# Substitutions in a minibinder against a DUF3368 domain-containing protein

Target, from unclassified Candidatus Altiarchaeales: MAVACNSSPLIAMSKIGLLDILKSYFKEVYISEAVYNEVVIDGGDLFGATEVRKACWIKTRKVRNKAAVNALCMSIHKGEAETIILADELNADLVVMDDLYGKHAAQEMGLKAIGTLGILVKAASDDKINLPDTLGRLRSSGFWISDELYDGLLEL

Starting minibinder, 63 residues: MKELLEKFKKLIKQFPDTKEKKKMKKVYKIWKVIKKFVKNEEDKENAEMDLEWEIALYEKKLQ

Folding the sequences together gives this model.
Amino acid sequence: MAVACNSSPLIAMSKIGLLDILKSYFKEVYISEAVYNEVVIDGGDLFGATEVRKACWIKTRKVRNKAAVNALCMSIHKGEAETIILADELNADLVVMDDLYGKHAAQEMGLKAIGTLGILVKAASDDKINLPDTLGRLRSSGFWISDELYDGLLEL
Amino acid sequence: MKELLEKFKKLIKQFPDTKEKKKMKKVYKIWKVIKKFVKNEEDKENAEMDLEWEIALYEKKLQ
Repeated sequence: MAVACNSSPLIAMSKIGLLDILKSYFKEVYISEAVYNEVVIDGGDLFGATEVRKACWIKTRKVRNKAAVNALCMSIHKGEAETIILADELNADLVVMDDLYGKHAAQEMGLKAIGTLGILVKAASDDKINLPDTLGRLRSSGFWISDELYDGLLEL
Repeated sequence: MKELLEKFKKLIKQFPDTKEKKKMKKVYKIWKVIKKFVKNEEDKENAEMDLEWEIALYEKKLQ
């Protein structure tokens, strides 16, 4: 299954050392030039940028339909717009992104959308990760999770 | 979220008692905790989209 991935899931997964989880679930992972610039160029030497730059299995592609991207940019960020249009051009049926409004835009284009949390829950169910430990590391890296949710998951 | 979890619970019953059913029960427990403690309406809706995707994966495994 091929997917197009936005910046937030890439950064989150890279920061916690789980970028390879994407490779384990998706045969081909594509990112747009806007996403590459945001994660790798703007990230510089941050740990997220380095791991994505080294991941040869993440393929960067130029989005061809720039008019469609511009239309979506009226309501969502460029990285999200490029991710959606790239998925459409690749005939993929799934995008990976965390923003609710980006996910809604993907649905309106006939795509399925999943975020970091959904991927991590699936990885936990497959015994690939310890979910409370992983979410704890996400919180430490700046990903907001309430104390109540975190404590509730620890007791599982 | 309540309707999706009820849908998932019914789906679990349709699976034979295998490793797959055990995984589904673990997933169900995780999403129940998420439902209990996610208060923000945007976060709830966002989580529901992820749960919908996971339910769809298991639905495909049946047929």

Binder helix 2 lays I30, W31, V33, I34 and F37 across a largely hydrophobic target patch that includes V121, L149, L153 and L156. Helix 3 meets a more polar surface, comprising target K103, H104 and the backbone around G115, alongside L100 and I114.

All structures and effects on binding are computed estimates, not measurements. Each variant is compared with its parent, the best design up to that point.

## K23Q/E52Q

The predicted affinity of K23Q/E52Q declines from that of the parent. In helix 2, binder K23 forms a salt bridge with target D126, whereas neutral Q23 only grazes S125 and D126. Binder position 52 is marginal to target Q107 in both forms, so the lost charge pair is a plausible cause, though it is not isolated.

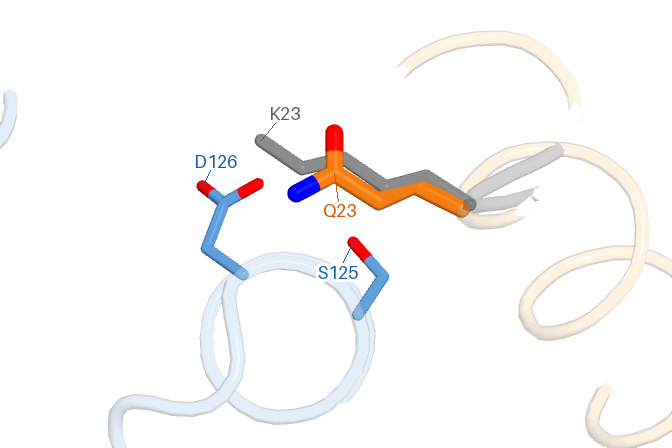
K23Q near target S125 and D126, with the old side chain gray, the new one orange and target residues blue. Throughout, dashed lines are the polar contacts of just the one model drawn; only those that persist from model to model count as bonds in the text.

## E42D/E45Q

In the computational screen, E42D/E45Q is predicted to leave binding about unchanged. Both helix 3 positions stay against target L100. The shorter binder D42 loses the hydrogen bond to target Y101, while Q45 keeps the one to target H104. Neither the Y101 bond nor the charge at 45 appears essential. The parent is retained.

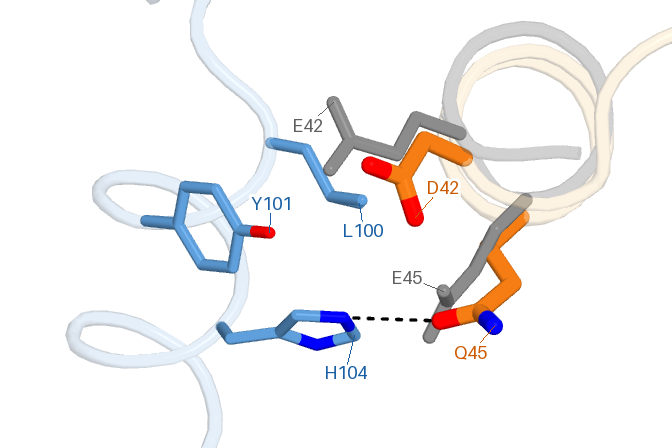
E42D and E45Q with target L100, Y101 and H104.

## E42Q/D50N

Carrying E42Q/D50N, the design is expected to bind more weakly than the parent. Binder Q42 preserves the glutamate's contacts. In helix 3, D50 pairs with target K103 and hydrogen-bonds to the backbone of G115 and G118; N50 reduces the salt bridge to a hydrogen bond and loses the bond to G118. This suggests that the site prefers a carboxylate.

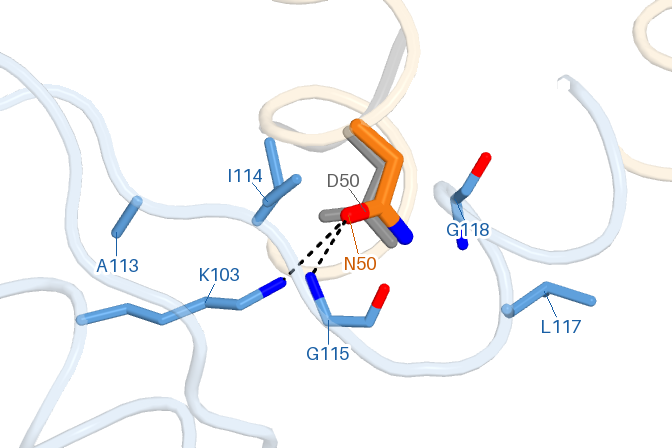
D50N with target K103, I114, G115 and G118.

## V33N/E45D

Per the model, V33N/E45D probably leaves recognition of the target intact. Polar binder N33 gives up target L153 and L156 for E155, while D45 still reaches target L100 and H104. Binder I30 loses some packing, but I34 and V38 gain some, which may compensate. Neither substitution is carried forward.

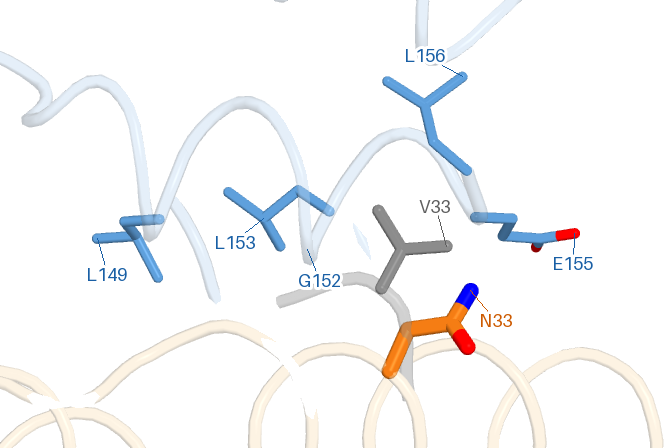
V33N with target G152, L153, E155 and L156.

## K23Q/W53T

With K23Q/W53T, the binder is predicted to hold the target more tightly. In helix 3, bulky W53 lies against target L94, I114 and K122; the small T53 instead hydrogen-bonds to the backbone of target A113. Binder M49 and A56 gain contact with target H104 and K112, respectively, perhaps because the helix can settle closer. Binder Q23 replaces the salt bridge to target D126 with a hydrogen bond.

Since K23Q also occurs in an earlier unfavorable pair, W53T is the likelier contributor, although it is not tested alone. This variant becomes the parent.

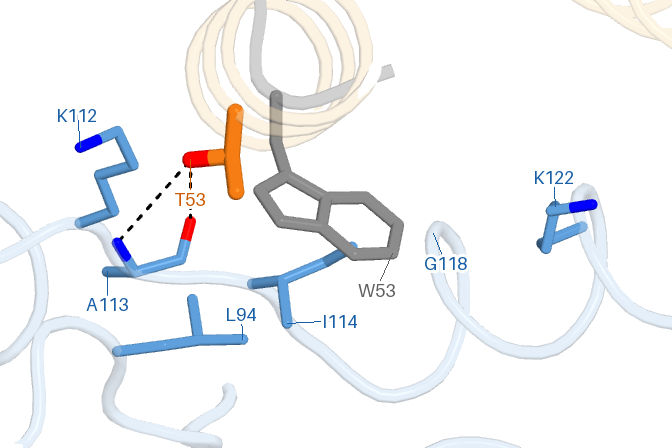
W53T with target L94, A113, I114 and K122.

## V33I/I34A

The modelled affinity of V33I/I34A decreases sharply. Binder I33 keeps the valine's contacts, but A34 scarcely reaches target L149, whereas I34 rests on both L117 and L149. Truncation probably leaves a gap in the hydrophobic interface of helix 2.

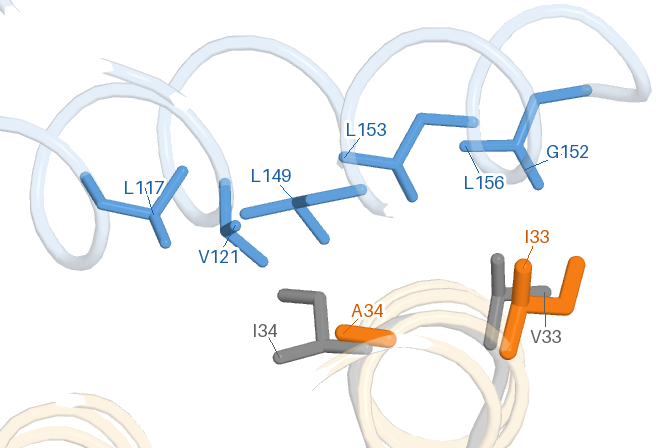
V33I and I34A with target L117, L149, L153 and L156.

## D43A/L57E

For D43A/L57E, the prediction is a decline in affinity. Binder A43 loses the aspartate's contact with target W144. Farther along helix 3, L57 leans on target M1, while charged E57 only skims M1 and K112. Either loss of packing could account for the result.

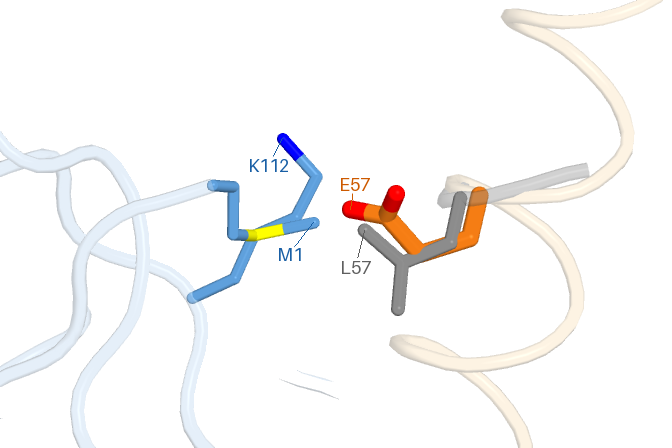
L57E with target M1 and K112.

## K26L/K29L

The screen predicts essentially unchanged binding for K26L/K29L. Binder L26 stays against target S125 but cannot form the salt bridge to D127, and binder position 29 remains at the fringe of target L156. These helix 2 charges seem dispensable. The parent is kept.

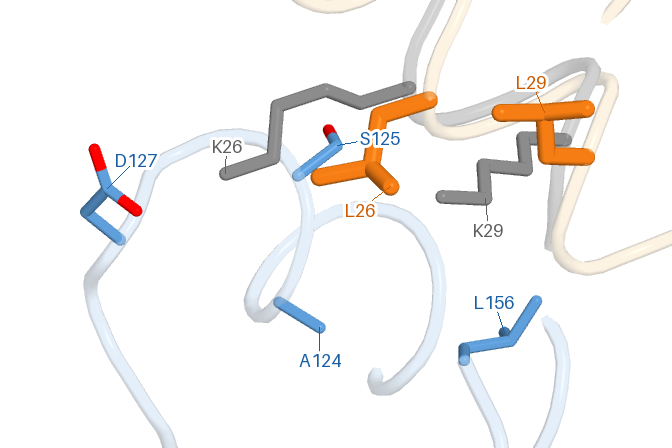
K26L and K29L with target S125, D127 and L156.

## I34L/F37L

Carrying I34L/F37L, the design is predicted to be a weaker binder. Binder position 34 shifts from target L117 and L149 to L153, and position 37 leaves target E148 and L149 for L153 and L156. Binder I30 also loses packing. Hydrophobicity is conserved, so side-chain shape probably matters here, and new hydrogen bonds from binder N40 and D43 apparently do not compensate.

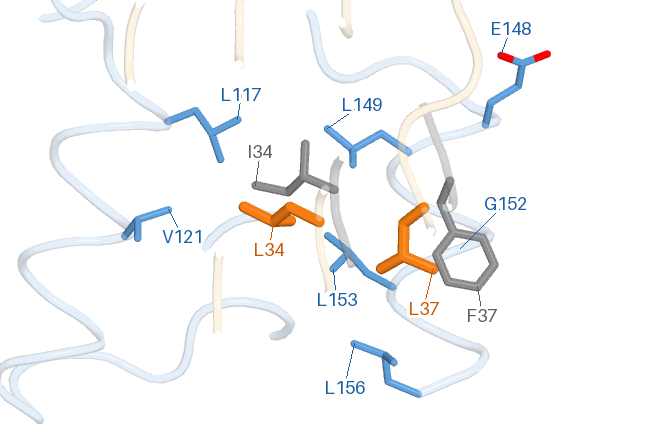
I34L and F37L with target L117, E148, L149, L153 and L156.

## E54R/A56P

According to the model, E54R/A56P probably impairs recognition. Binder R54 gains packing against target K122, but P56 largely withdraws from target K112. Binder L57 loses target M1, and binder K60 loses its salt bridge to target D93. Proline lacks the backbone amide hydrogen that a helix uses, and may distort this end of helix 3.

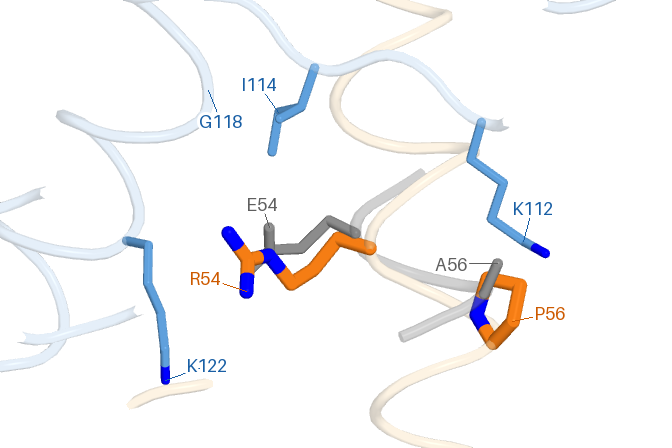
E54R and A56P with target K112, I114, G118 and K122.

## E52N/T53M

With E52N/T53M, the binder is expected to hold the target far less tightly. Binder N52 loses the hydrogen bond to target Q107, and M53 trades the bond to the target A113 backbone for packing on L94, K112 and I114. Binder A56, L57 and K60 all lose contacts, consistent with a longer side chain propping the helix away.

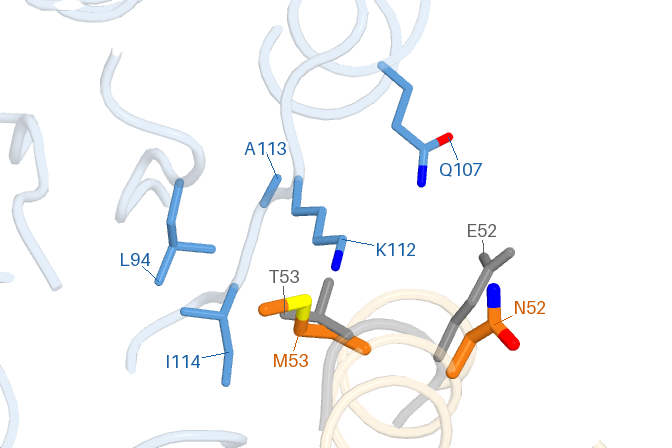
E52N and T53M with target L94, Q107, K112, A113 and I114.

## E42I/D50I

The computed affinity of E42I/D50I falls steeply. The variant cannot be placed reliably on the target, so its contacts are unknown. Isoleucine can reproduce neither the salt bridge from binder D50 to target K103 nor its hydrogen bonds to the target backbone. That is a plausible cause, although E42I may contribute.

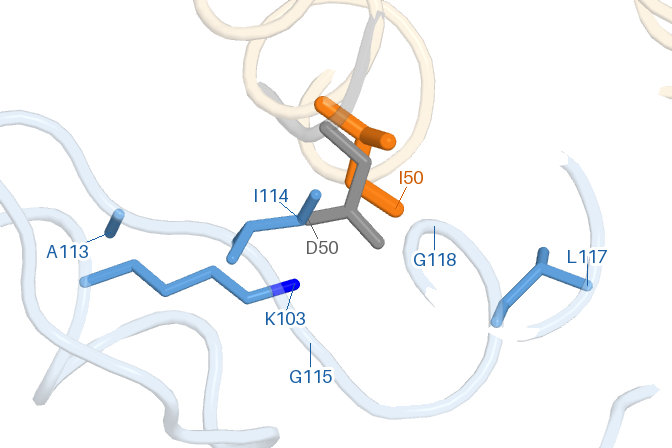
D50I with target K103, I114, G115 and G118.

## V33N/I34L

Predicted affinity for V33N/I34L is below that of the parent. Binder N33 retains only target L156, and L34 again leaves target L117 and L149 for L153. Binder I30 and F37 also lose packing. V33N is tolerated in an earlier pair, whereas both pairs containing I34L are unfavorable, suggesting a preference for isoleucine at 34.

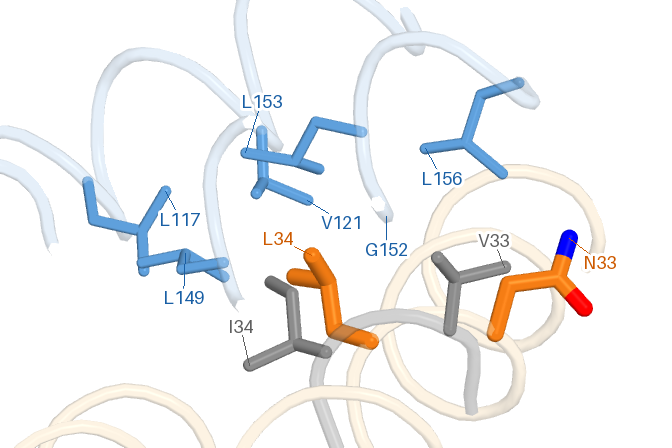
V33N and I34L with target L117, L149, L153 and L156.

## F37H/N46D

In the screen, F37H/N46D is predicted to bind much as the parent does. Binder H37 keeps a flat ring against target L149 and G152, though it loses E148. In helix 3, D46 gives up target L100 and the hydrogen bond to the D98 backbone but gains a salt bridge with K103. The changes may offset each other, and the parent stays.

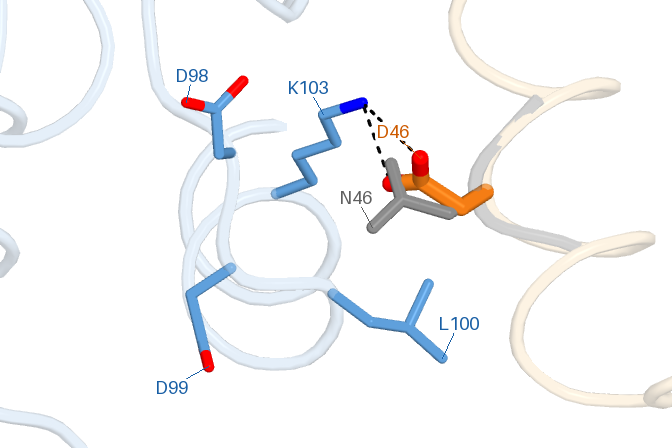
N46D with target D98, D99, L100 and K103.

## E45M/D50L

Carrying E45M/D50L, the design is expected to be a much weaker binder. No trustworthy bound arrangement emerges. In the parent, binder E45 hydrogen-bonds to target H104, and D50 engages target K103 and the nearby backbone. The result resembles that of the D50I pair, suggesting that position 50 does not tolerate a hydrophobic side chain.

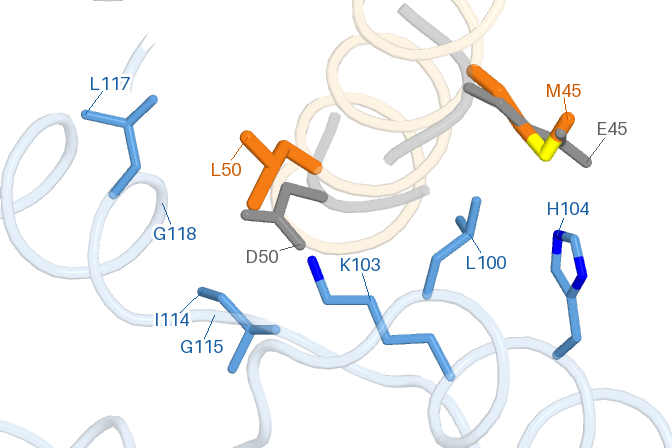
E45M and D50L with target L100, K103, H104, G115 and G118.

## W31Y/D43E

Per the model, W31Y/D43E probably enhances recognition of the target. In helix 2, Y31 keeps the tryptophan's contact with target V121 but not G118. In helix 3, the longer E43 retains target W144, reaches L149 and hydrogen-bonds to both the backbone and side chain of S146. Binder loop residues K39 and N40 gain contact with target E148 and W144, respectively.

The added reach of glutamate plausibly outweighs losses such as the bond from binder E42 to target Y101, but the two substitutions are not separated. This variant becomes the parent.

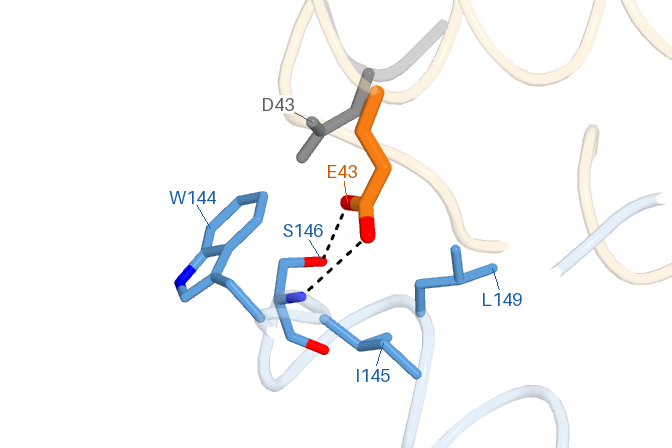
D43E with target W144, I145, S146 and L149.

## N46V/T53Q

The predicted affinity of N46V/T53Q decreases. Binder V46 still touches target L100 and K103 but cannot hydrogen-bond to K103 or the D98 backbone. Binder Q53, like methionine, moves onto target L94, K112 and I114 and loses the A113 bond. Lost hydrogen bonding at either position could be responsible.

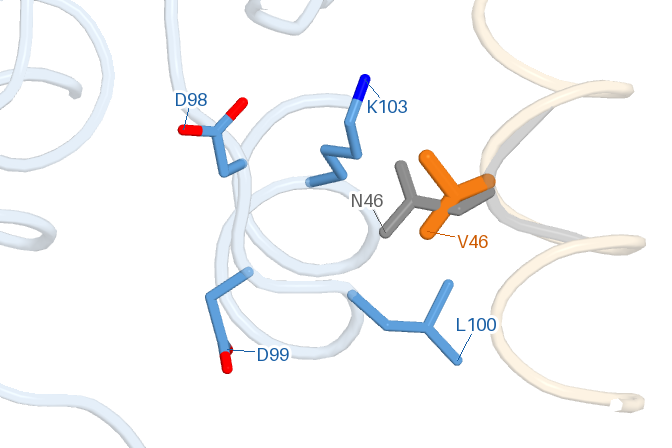
N46V with target D98, D99, L100 and K103.

## K23Q/W31Y/D43E/W53T and the preferences of the target

The best design carries K23Q/W31Y/D43E/W53T. It is predicted to bind far better than the starting design, and its interface is modelled with confidence.

Final sequence: MKELLEKFKKLIKQFPDTKEKKQMKKVYKIYKVIKKFVKNEEEKENAEMDLETEIALYEKKLQ

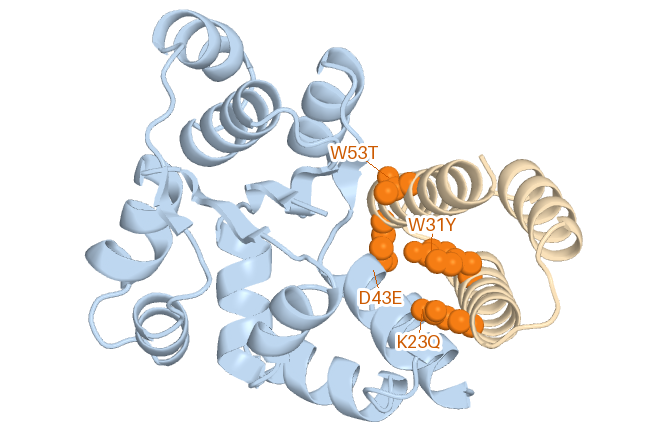
The final complex, with the target pale blue, the binder pale orange and side chains that differ from the start as orange spheres.

Along binder helix 3, the predictions favor polar side chains sized to reach the target backbone, although paired substitutions make each assignment an inference. Aspartate at 50 appears central, engaging target K103, G115 and G118. Threonine at 53 suits target A113, and glutamate at 43 reaches target S146. Position 46 accepts asparagine or aspartate as a partner for target K103.

Along helix 2, they favor a closely fitted hydrophobic face, with I30 against target V121, isoleucine at 34 against target L149, and rings at 31 and 37. Binder positions 26 and 29 tolerate loss of charge, and 42 and 45 tolerate conservative polar substitutions.

The predictions argue against neutral and especially hydrophobic residues at binder position 50, alanine or leucine at 34, and long side chains at 53. They also disfavor changes that loosen the end of helix 3, where binder A56, L57 and K60 meet target K112, M1 and D93.